Reshaping an antibody interface against an EthD domain protein

We start with an antibody Fv, its heavy-chain and light-chain variable domains sitting against a helical face of an EthD domain-containing protein from Penicillium.

Here is the target: MPEAKKLVRVTVVLYRNPALTEDEFHRYWSEVHGPLVRGWLARHGIVKYTQNHTPSKLRQIMSQMNWQNDAVNFDDADGTGEVWMESLESFGAATKDPYYIEKVVPDEKYLLDVSRIRMSIGYEEHHVEEGMVRES

And here is the starting design: VH: QVQLVQSGAEVKKPGASVKVSCKASGYTDYRNVIHWVRQAPGQGLEYMGWISTYSDQTNYAQKFQGRVTMTRDTSISTVYMEVRRLRSDDTAVYYCATLFFHHHVWGQGTLVTVSS VL: DIVMTQSPSSLSASVGDRVTITCRASQNIDIALHWYQHEPGKAPKLLIYATSRRKGGVTSRFSGSGSGTDFTLTISTLQPEDFATYYCLQDGESTHTFGGGTKVDIK

Modelled complex:
Amino acid sequence: MPEAKKLVRVTVVLYRNPALTEDEFHRYWSEVHGPLVRGWLARHGIVKYTQNHTPSKLRQIMSQMNWQNDAVNFDDADGTGEVWMESLESFGAATKDPYYIEKVVPDEKYLLDVSRIRMSIGYEEHHVEEGMVRES
Amino acid sequence: QVQLVQSGAEVKKPGASVKVSCKASGYTDYRNVIHWVRQAPGQGLEYMGWISTYSDQTNYAQKFQGRVTMTRDTSISTVYMEVRRLRSDDTAVYYCATLFFHHHVWGQGTLVTVSS
Amino acid sequence: DIVMTQSPSSLSASVGDRVTITCRASQNIDIALHWYQHEPGKAPKLLIYATSRRKGGVTSRFSGSGSGTDFTLTISTLQPEDFATYYCLQDGESTHTFGGGTKVDIK
């Protein structure tokens, strides 16, 4: 089997639309937005898509721990979406699908404060996986 | 509040073209689209396609590809839907609509009658 | 284009009856199935979106269920104002498709 250790990962940091309560945001993202985008992502070669939900209760737990580094800052993002692909051509193809303009963009505008979206692009190195130490 | 106001009823002969207008007001969201749907007498709703409110990007249902053209005039917040080479079975009420769940609005409909 | 098969094409029911309408998609559309109510002389009205989510202002006697290819609209207790034609709409891809419609007549 080919090794898949060079997947590209895109991370999108999300802040909820201020018109939505926290509960409305997390339910809608999971139950409506996820299903709306997952078929589109899959048909354009996205290998994996995850939603990391970061409600204020979880953020508060982390901020209250005793940190040795007193300069630690905790982001107030409501979540992160992540997608993995073999090349950025998949990302480009997805955004050229008319489905993106017609369905995805309006739903993002409803769900998110789009002015605060941040994106990063990178790759993973797995040093511990499933509780097992890994060599690169 | 979004409102969609369509042009008035039209009577056309087979082979002619018709161009229906749909003027949007109160709609300010970028990257949204106007959809067109028709209903012939005694028939169900039939989806035709969409046009973007911010570009000339369009997408047509297969049945209408090649016969329907959608255009826009951003200066007056208006989109147009033109059906060419009309046939008697193109007689229908034509609707423009926003079909986004949270901004869901239909125009009042435009009756197009195609008769010889 | 995805074909939507809606059944029944018509039905008669009494006030108070439970009414069930189904749509089947020719391919998997996940939850991208929406239900409309259409009365002659009026614009179509969205009742249910994303399979099961009720549009604001829609009475709770309307509910939707299903996923993938098989979907159901249920009216739990039919009222005189529910006398209309009902359509499913799929938007799992950019080209949408309506079901053939179900005319609900009150006996």

All the structures and binding effects we discuss are computed estimates, untested by experiment. Numbering is sequential along each chain, rather than by an antibody scheme. Binder residues carry a chain label; the others belong to the target.

The heavy chain covers the stretch from Pro98 to Tyr110. Heavy-chain Trp50 lies against Pro98, Ile101 and Glu102, while the CDR-H3 loop reaches Pro106, Asp107, Tyr110 and Tyr28. Heavy-chain Asp29 pairs with Lys109. The light chain adds salt bridges, from its Asp30 to Arg38, its Arg53 to Glu31 and its Asp91 to Lys103. This design is the current lead as we begin.

Mutant 1. Take heavy-chain asparagine 59 to arginine, light-chain glycine 92 to proline and light-chain serine 94 to valine. Predicted affinity is greatly diminished versus the current lead. The original residues only graze the target around Pro98, Tyr99 and Arg43, yet the mutant has no reliable pose. Lost contacts hardly explain that; perhaps proline distorts CDR-L3.

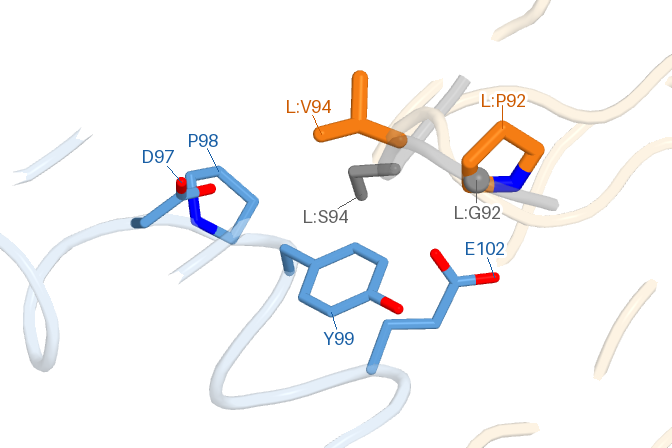
Light-chain serine 94 to valine and glycine 92 to proline near Pro98, Tyr99 and Glu102, with old side chains gray, new ones orange and target residues blue. In every panel, a dashed line is a polar contact in that particular model; the description keeps to bonds found in a majority of the models.

Mutant 2. With heavy-chain phenylalanine 101 to methionine, light-chain isoleucine 31 to proline and light-chain serine 94 to lysine, modelled engagement of the target wanes sharply. Light-chain Ile31 rests on Pro35 in the current lead, whereas the other two make only glancing contact. The mutant cannot be placed confidently, so disruption at Pro35 is just a possibility.

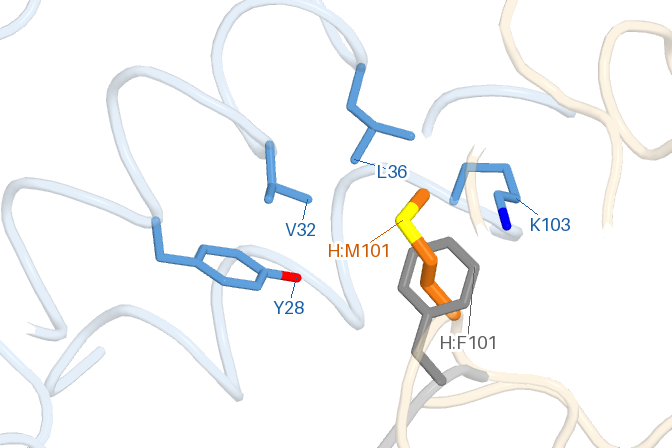
Heavy-chain phenylalanine 101 to methionine near Tyr28, Val32 and Lys103.

Mutant 3. It would seem that heavy-chain arginine 31 to proline, light-chain aspartate 30 to tyrosine and light-chain isoleucine 31 to valine leave predicted affinity much lower. No convincing pose emerges. The original residues cover Val105 and Pro35, and tyrosine cannot replace the aspartate's charge pairing with Arg38. Any of these changes could matter.

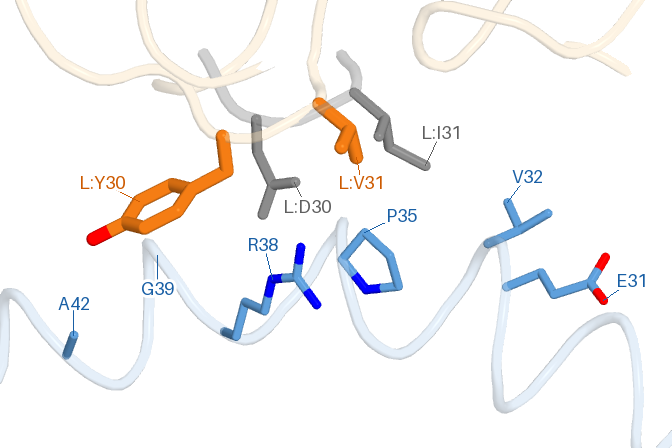
Light-chain aspartate 30 to tyrosine and isoleucine 31 to valine near Pro35 and Arg38.

Mutant 4. The effect of heavy-chain asparagine 32 to histidine on predicted binding is neutral. Asparagine leans on Pro106, histidine finds no steady partner, and the salt bridge from heavy-chain Asp29 to Lys109 disappears too. Those contacts appear dispensable, and we keep the starting design.

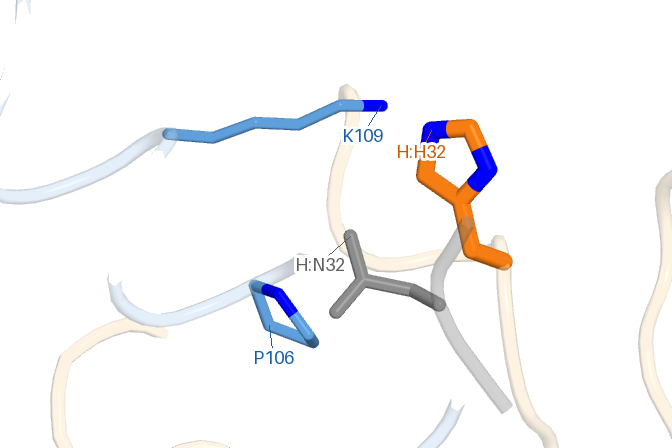
Heavy-chain asparagine 32 to histidine near Pro106 and Lys109.

Mutant 5. If we change light-chain glycine 92 to tyrosine, the binder is expected to hold the target more strongly. Glycine barely reaches Arg43 and Tyr99; tyrosine settles against Gly39, whose lack of a side chain plausibly leaves room for a ring on the helix surface. Heavy-chain Trp50 and light-chain Ser94 also gain hydrogen bonds to Glu102, and heavy-chain Asn59 meets Pro98. This single substitution gives us a new lead.

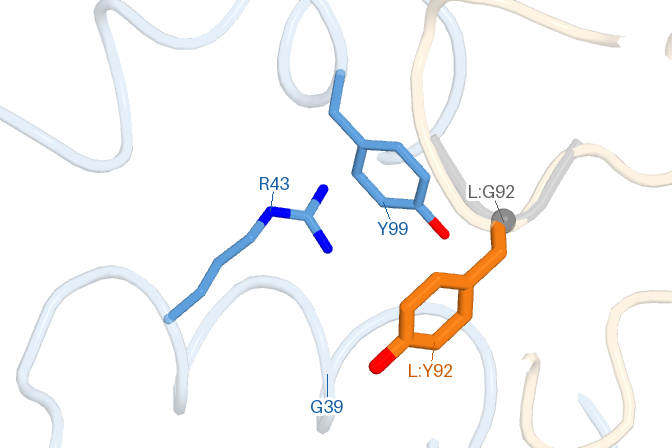
Light-chain glycine 92 to tyrosine near Gly39, Arg43 and Tyr99.

Mutant 6. Now take heavy-chain phenylalanine 100 to tyrosine, light-chain aspartate 30 to lysine and light-chain tyrosine 92 to arginine. Predicted affinity is far below the current lead's, with no dependable pose. The substitutions alter the ring against Pro106, Asp107 and Tyr110, break the Arg38 charge pair and remove the ring over Gly39. New positive charges near Arg38 and Arg43 may also be repelled.

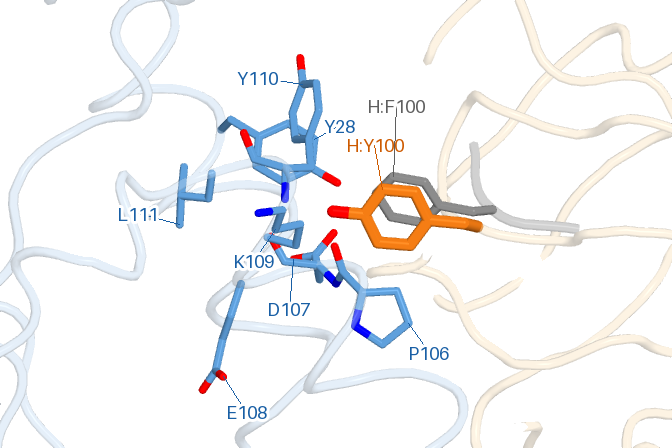
Heavy-chain phenylalanine 100 to tyrosine, laid onto the earlier design's pose, near Pro106, Asp107 and Tyr110.

Mutant 7. With heavy-chain aspartate 29 to tyrosine, histidine 35 to asparagine and serine 55 to leucine, computed engagement wanes. Leucine gains a hydrophobic contact with Ile101, but asparagine scarcely reaches Glu102, where histidine fits closely, and tyrosine finds no partner. Heavy-chain Arg31 also leaves Val105 and sits near the like-charged Lys109. The costs seem to outweigh the gain.

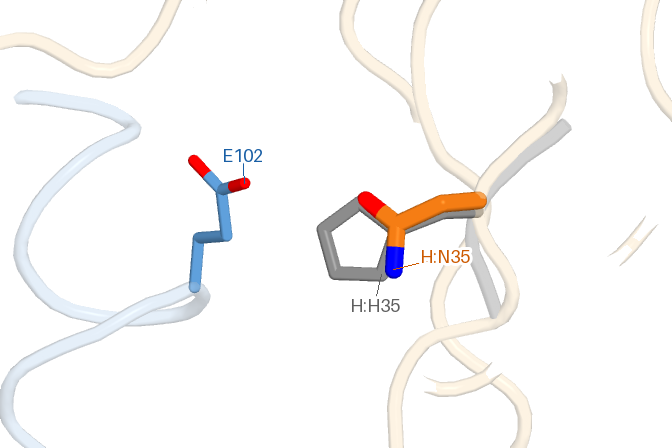
Heavy-chain histidine 35 to asparagine near Glu102.

Mutant 8. It would seem that heavy-chain tyrosine 30 to tryptophan, light-chain aspartate 30 to phenylalanine and light-chain histidine 96 to lysine leave modelled affinity far lower. The pose is uncertain. The tyrosine only brushes Lys109, but the aspartate pairs with Arg38 and the histidine hydrogen-bonds to Glu102. Lysine might look attractive for a glutamate, yet Lys103 is next door and could repel it.

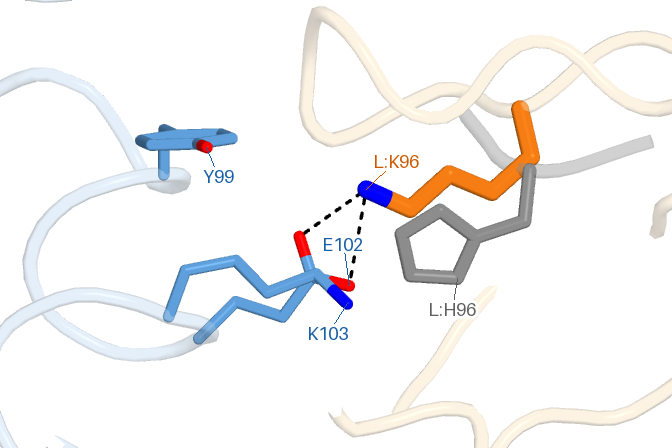
Light-chain histidine 96 to lysine near Tyr99, Glu102 and Lys103.

Mutant 9. The effect of heavy-chain arginine 31 to asparagine, asparagine 32 to aspartate and phenylalanine 101 to proline on predicted binding is positive. The new heavy-chain Asn31 keeps the Val105 contact and hydrogen-bonds to Lys109, which heavy-chain Tyr30 now meets as well. Neither aspartate nor proline has a steady partner, so phenylalanine's contact with Val32 goes; so does the bond from light-chain Ser94 to Glu102. Less positive charge beside Lys109 may help, though we cannot divide the credit. All three substitutions enter the current lead.

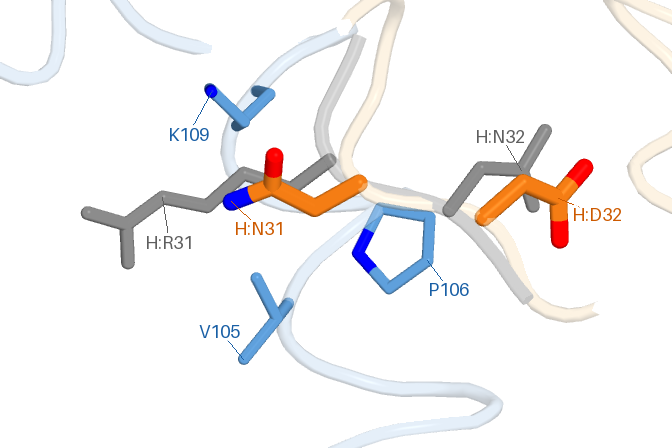
Heavy-chain arginine 31 to asparagine and asparagine 32 to aspartate near Val105, Pro106 and Lys109.

Mutant 10. If we change light-chain isoleucine 31 to valine, aspartate 91 to histidine and tyrosine 92 to lysine, the binder is expected to hold much less strongly. The model offers no trustworthy pose. We shorten the side chain on Pro35, remove the acid paired with Lys103 and replace the ring on Gly39, so several explanations compete.

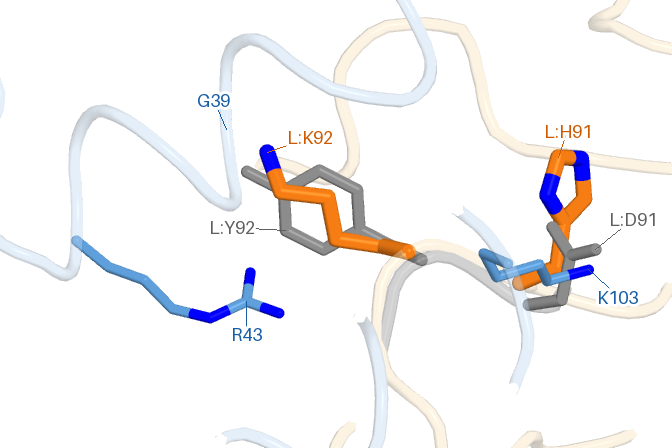
Light-chain aspartate 91 to histidine and tyrosine 92 to lysine near Gly39, Arg43 and Lys103.

Mutant 11. With light-chain serine 94 to histidine, predicted affinity is retained. Serine nestles against Pro98 and Tyr99, while histidine only skims them and Asp97. Light-chain Glu93 gains contact with Arg43, perhaps compensating. The current lead stands.

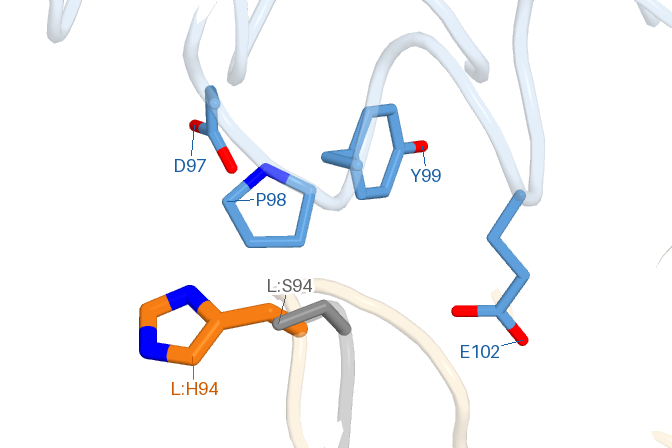
Light-chain serine 94 to histidine near Asp97, Pro98 and Tyr99.

Mutant 12. With heavy-chain serine 55 to isoleucine, heavy-chain histidine 102 to tryptophan and light-chain glutamate 93 to aspartate, modelled engagement intensifies. Tryptophan preserves histidine's hydrogen bond to Tyr28 and its contacts with Tyr28 and Tyr110, while adding contact with Pro106 and a hydrogen bond to Asp107. A larger ring that still donates a hydrogen bond seems well suited here. Isoleucine reaches Ile101, where serine has no steady contact, and heavy-chain Tyr54 now lies on Ile101 and Val105, bonding to the Ile101 backbone. The aspartate stays peripheral. Although heavy-chain Tyr30 leaves Lys109 and heavy-chain Phe100 leaves Tyr110, the three substitutions together become the current lead.

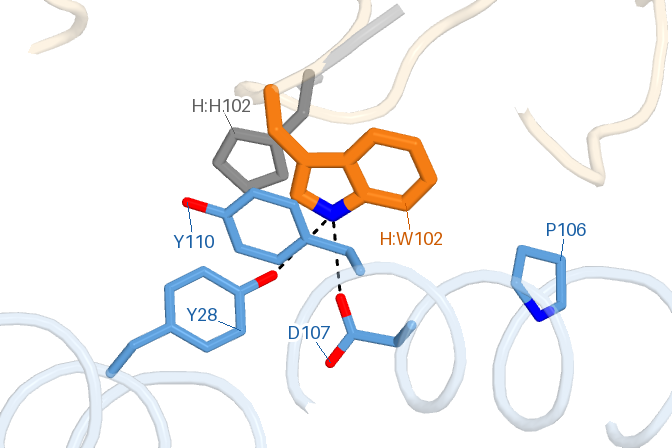
Heavy-chain histidine 102 to tryptophan near Tyr28, Pro106, Asp107 and Tyr110.

Mutant 13. It would seem that heavy-chain glutamine 57 to arginine leaves predicted affinity about where it was. Both residues lie against Ile101, probably through their carbon stems, so the tip may matter little. We keep glutamine.

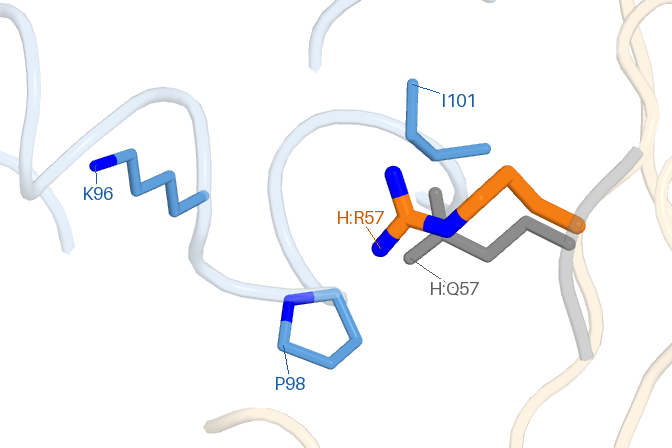
Heavy-chain glutamine 57 to arginine near Lys96, Pro98 and Ile101.

Mutant 14. The effect of light-chain serine 94 to glutamine on computed binding is neutral. Serine's contact with Pro98 gives way to faint contacts with it and several nearby residues, while light-chain Arg53 comes near the like-charged Arg27. As with histidine, extra length buys no firm grip, and serine stays.

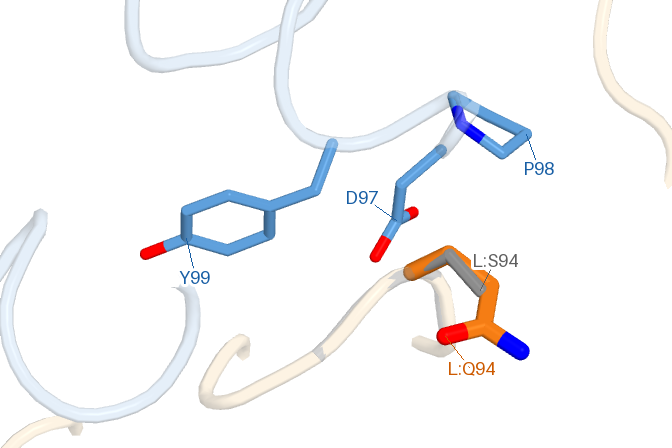
Light-chain serine 94 to glutamine near Asp97, Pro98 and Tyr99.

Mutant 15. If we change heavy-chain tryptophan 102 to valine, light-chain tyrosine 49 to methionine and light-chain arginine 53 to phenylalanine, the binder is predicted to hold less strongly. Valine keeps only Tyr110, losing the hydrogen bonds to Tyr28 and Asp107. Methionine, in the framework, loses tyrosine's contact with Val32, and phenylalanine gives up both Val32 and the Glu31 salt bridge. Greasy side chains alone apparently cannot satisfy this partly polar surface.

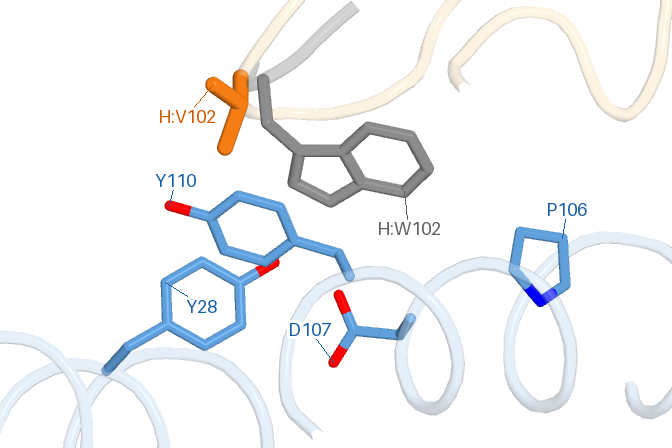
Heavy-chain tryptophan 102 to valine near Tyr28, Pro106, Asp107 and Tyr110.

Mutant 16. With light-chain aspartate 93 to threonine, predicted affinity is essentially retained. Both residues just graze Arg43 and Tyr99, suggesting that the charge is unnecessary. Light-chain Ser94 regains its hydrogen bond to Glu102 without evident benefit, and we keep aspartate.

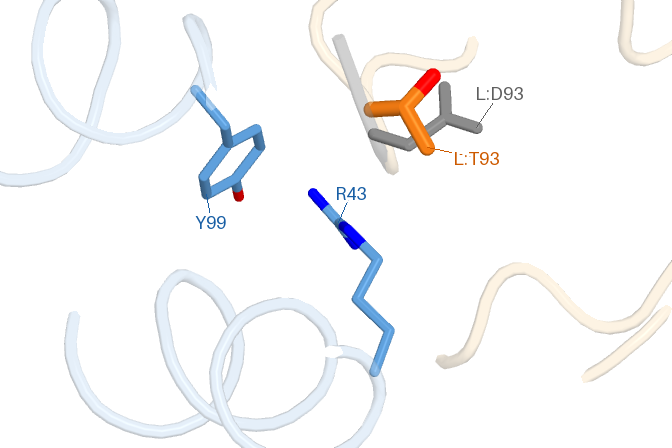
Light-chain aspartate 93 to threonine near Arg43 and Tyr99.

Mutant 17. With heavy-chain aspartate 32 to valine, heavy-chain tyrosine 54 to lysine and light-chain aspartate 91 to alanine, modelled engagement wanes steeply. Valine loses only a faint touch on Pro106, but lysine abandons all of tyrosine's contacts with Ile101, Val105 and Pro106. Alanine offers Lys103 just a backbone hydrogen bond in place of a salt bridge. The pose shifts, pulling heavy-chain Asn59 off Pro98 and heavy-chain Phe100 off Lys103 and Asp107. The lost ring and acid are the likeliest causes.

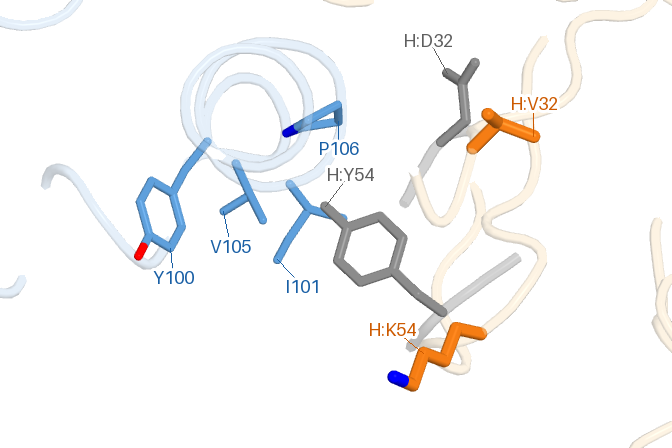
Heavy-chain tyrosine 54 to lysine and aspartate 32 to valine near Ile101, Val105 and Pro106.

Our best design is therefore mutant 12, with a confidently modelled interface and predicted binding far better than at the start. It carries the new heavy-chain Asn31, Asp32, Ile55, Pro101 and Trp102, and light-chain Tyr92 and Asp93.

Here is its sequence: VH: QVQLVQSGAEVKKPGASVKVSCKASGYTDYNDVIHWVRQAPGQGLEYMGWISTYIDQTNYAQKFQGRVTMTRDTSISTVYMEVRRLRSDDTAVYYCATLFPWHHVWGQGTLVTVSS VL: DIVMTQSPSSLSASVGDRVTITCRASQNIDIALHWYQHEPGKAPKLLIYATSRRKGGVTSRFSGSGSGTDFTLTISTLQPEDFATYYCLQDYDSTHTFGGGTKVDIK

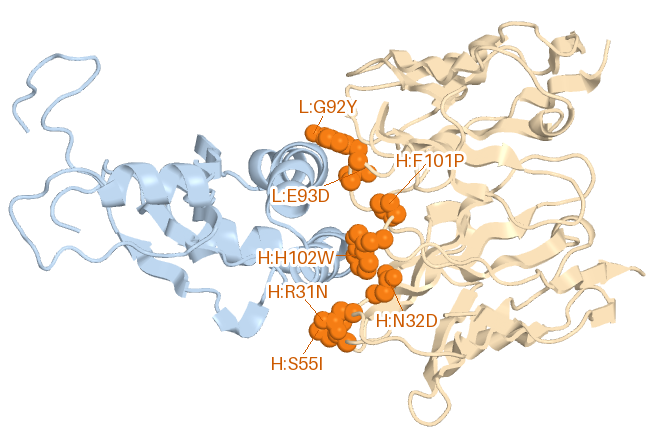
The final complex, with the target pale blue, the binder pale orange and side chains that differ from the start as orange spheres.

So what does this target want? The predictions favor aromatic rings on its exposed helical surfaces. Light-chain Tyr92 over Gly39 is the one gain traced to a single substitution. The favored design also places heavy-chain Trp102 among Tyr28, Pro106, Asp107 and Tyr110, heavy-chain Phe100 against Lys103, Pro106 and Asp107, and heavy-chain Trp50, Tyr54 and Ile55 around Ile101. Light-chain Ile31 and Tyr49 cover Pro35 and Val32.

Around these, the predictions favor matched polar partners: light-chain Asp30 for Arg38, Asp91 for Lys103 and Arg53 for Glu31, with heavy-chain Trp50 and light-chain His96 hydrogen-bonding to Glu102, and neutral heavy-chain Asn31 beside Lys109. Heavy-chain position 57 and light-chain positions 93 and 94 tolerate the polar substitutions tried alone. The predictions argue against removing the salt-bridging light-chain acids, stripping away the contacting rings, or adding positive charge near Arg38, Arg43 and Lys103, although each of those warnings rests on mutants with several substitutions at once.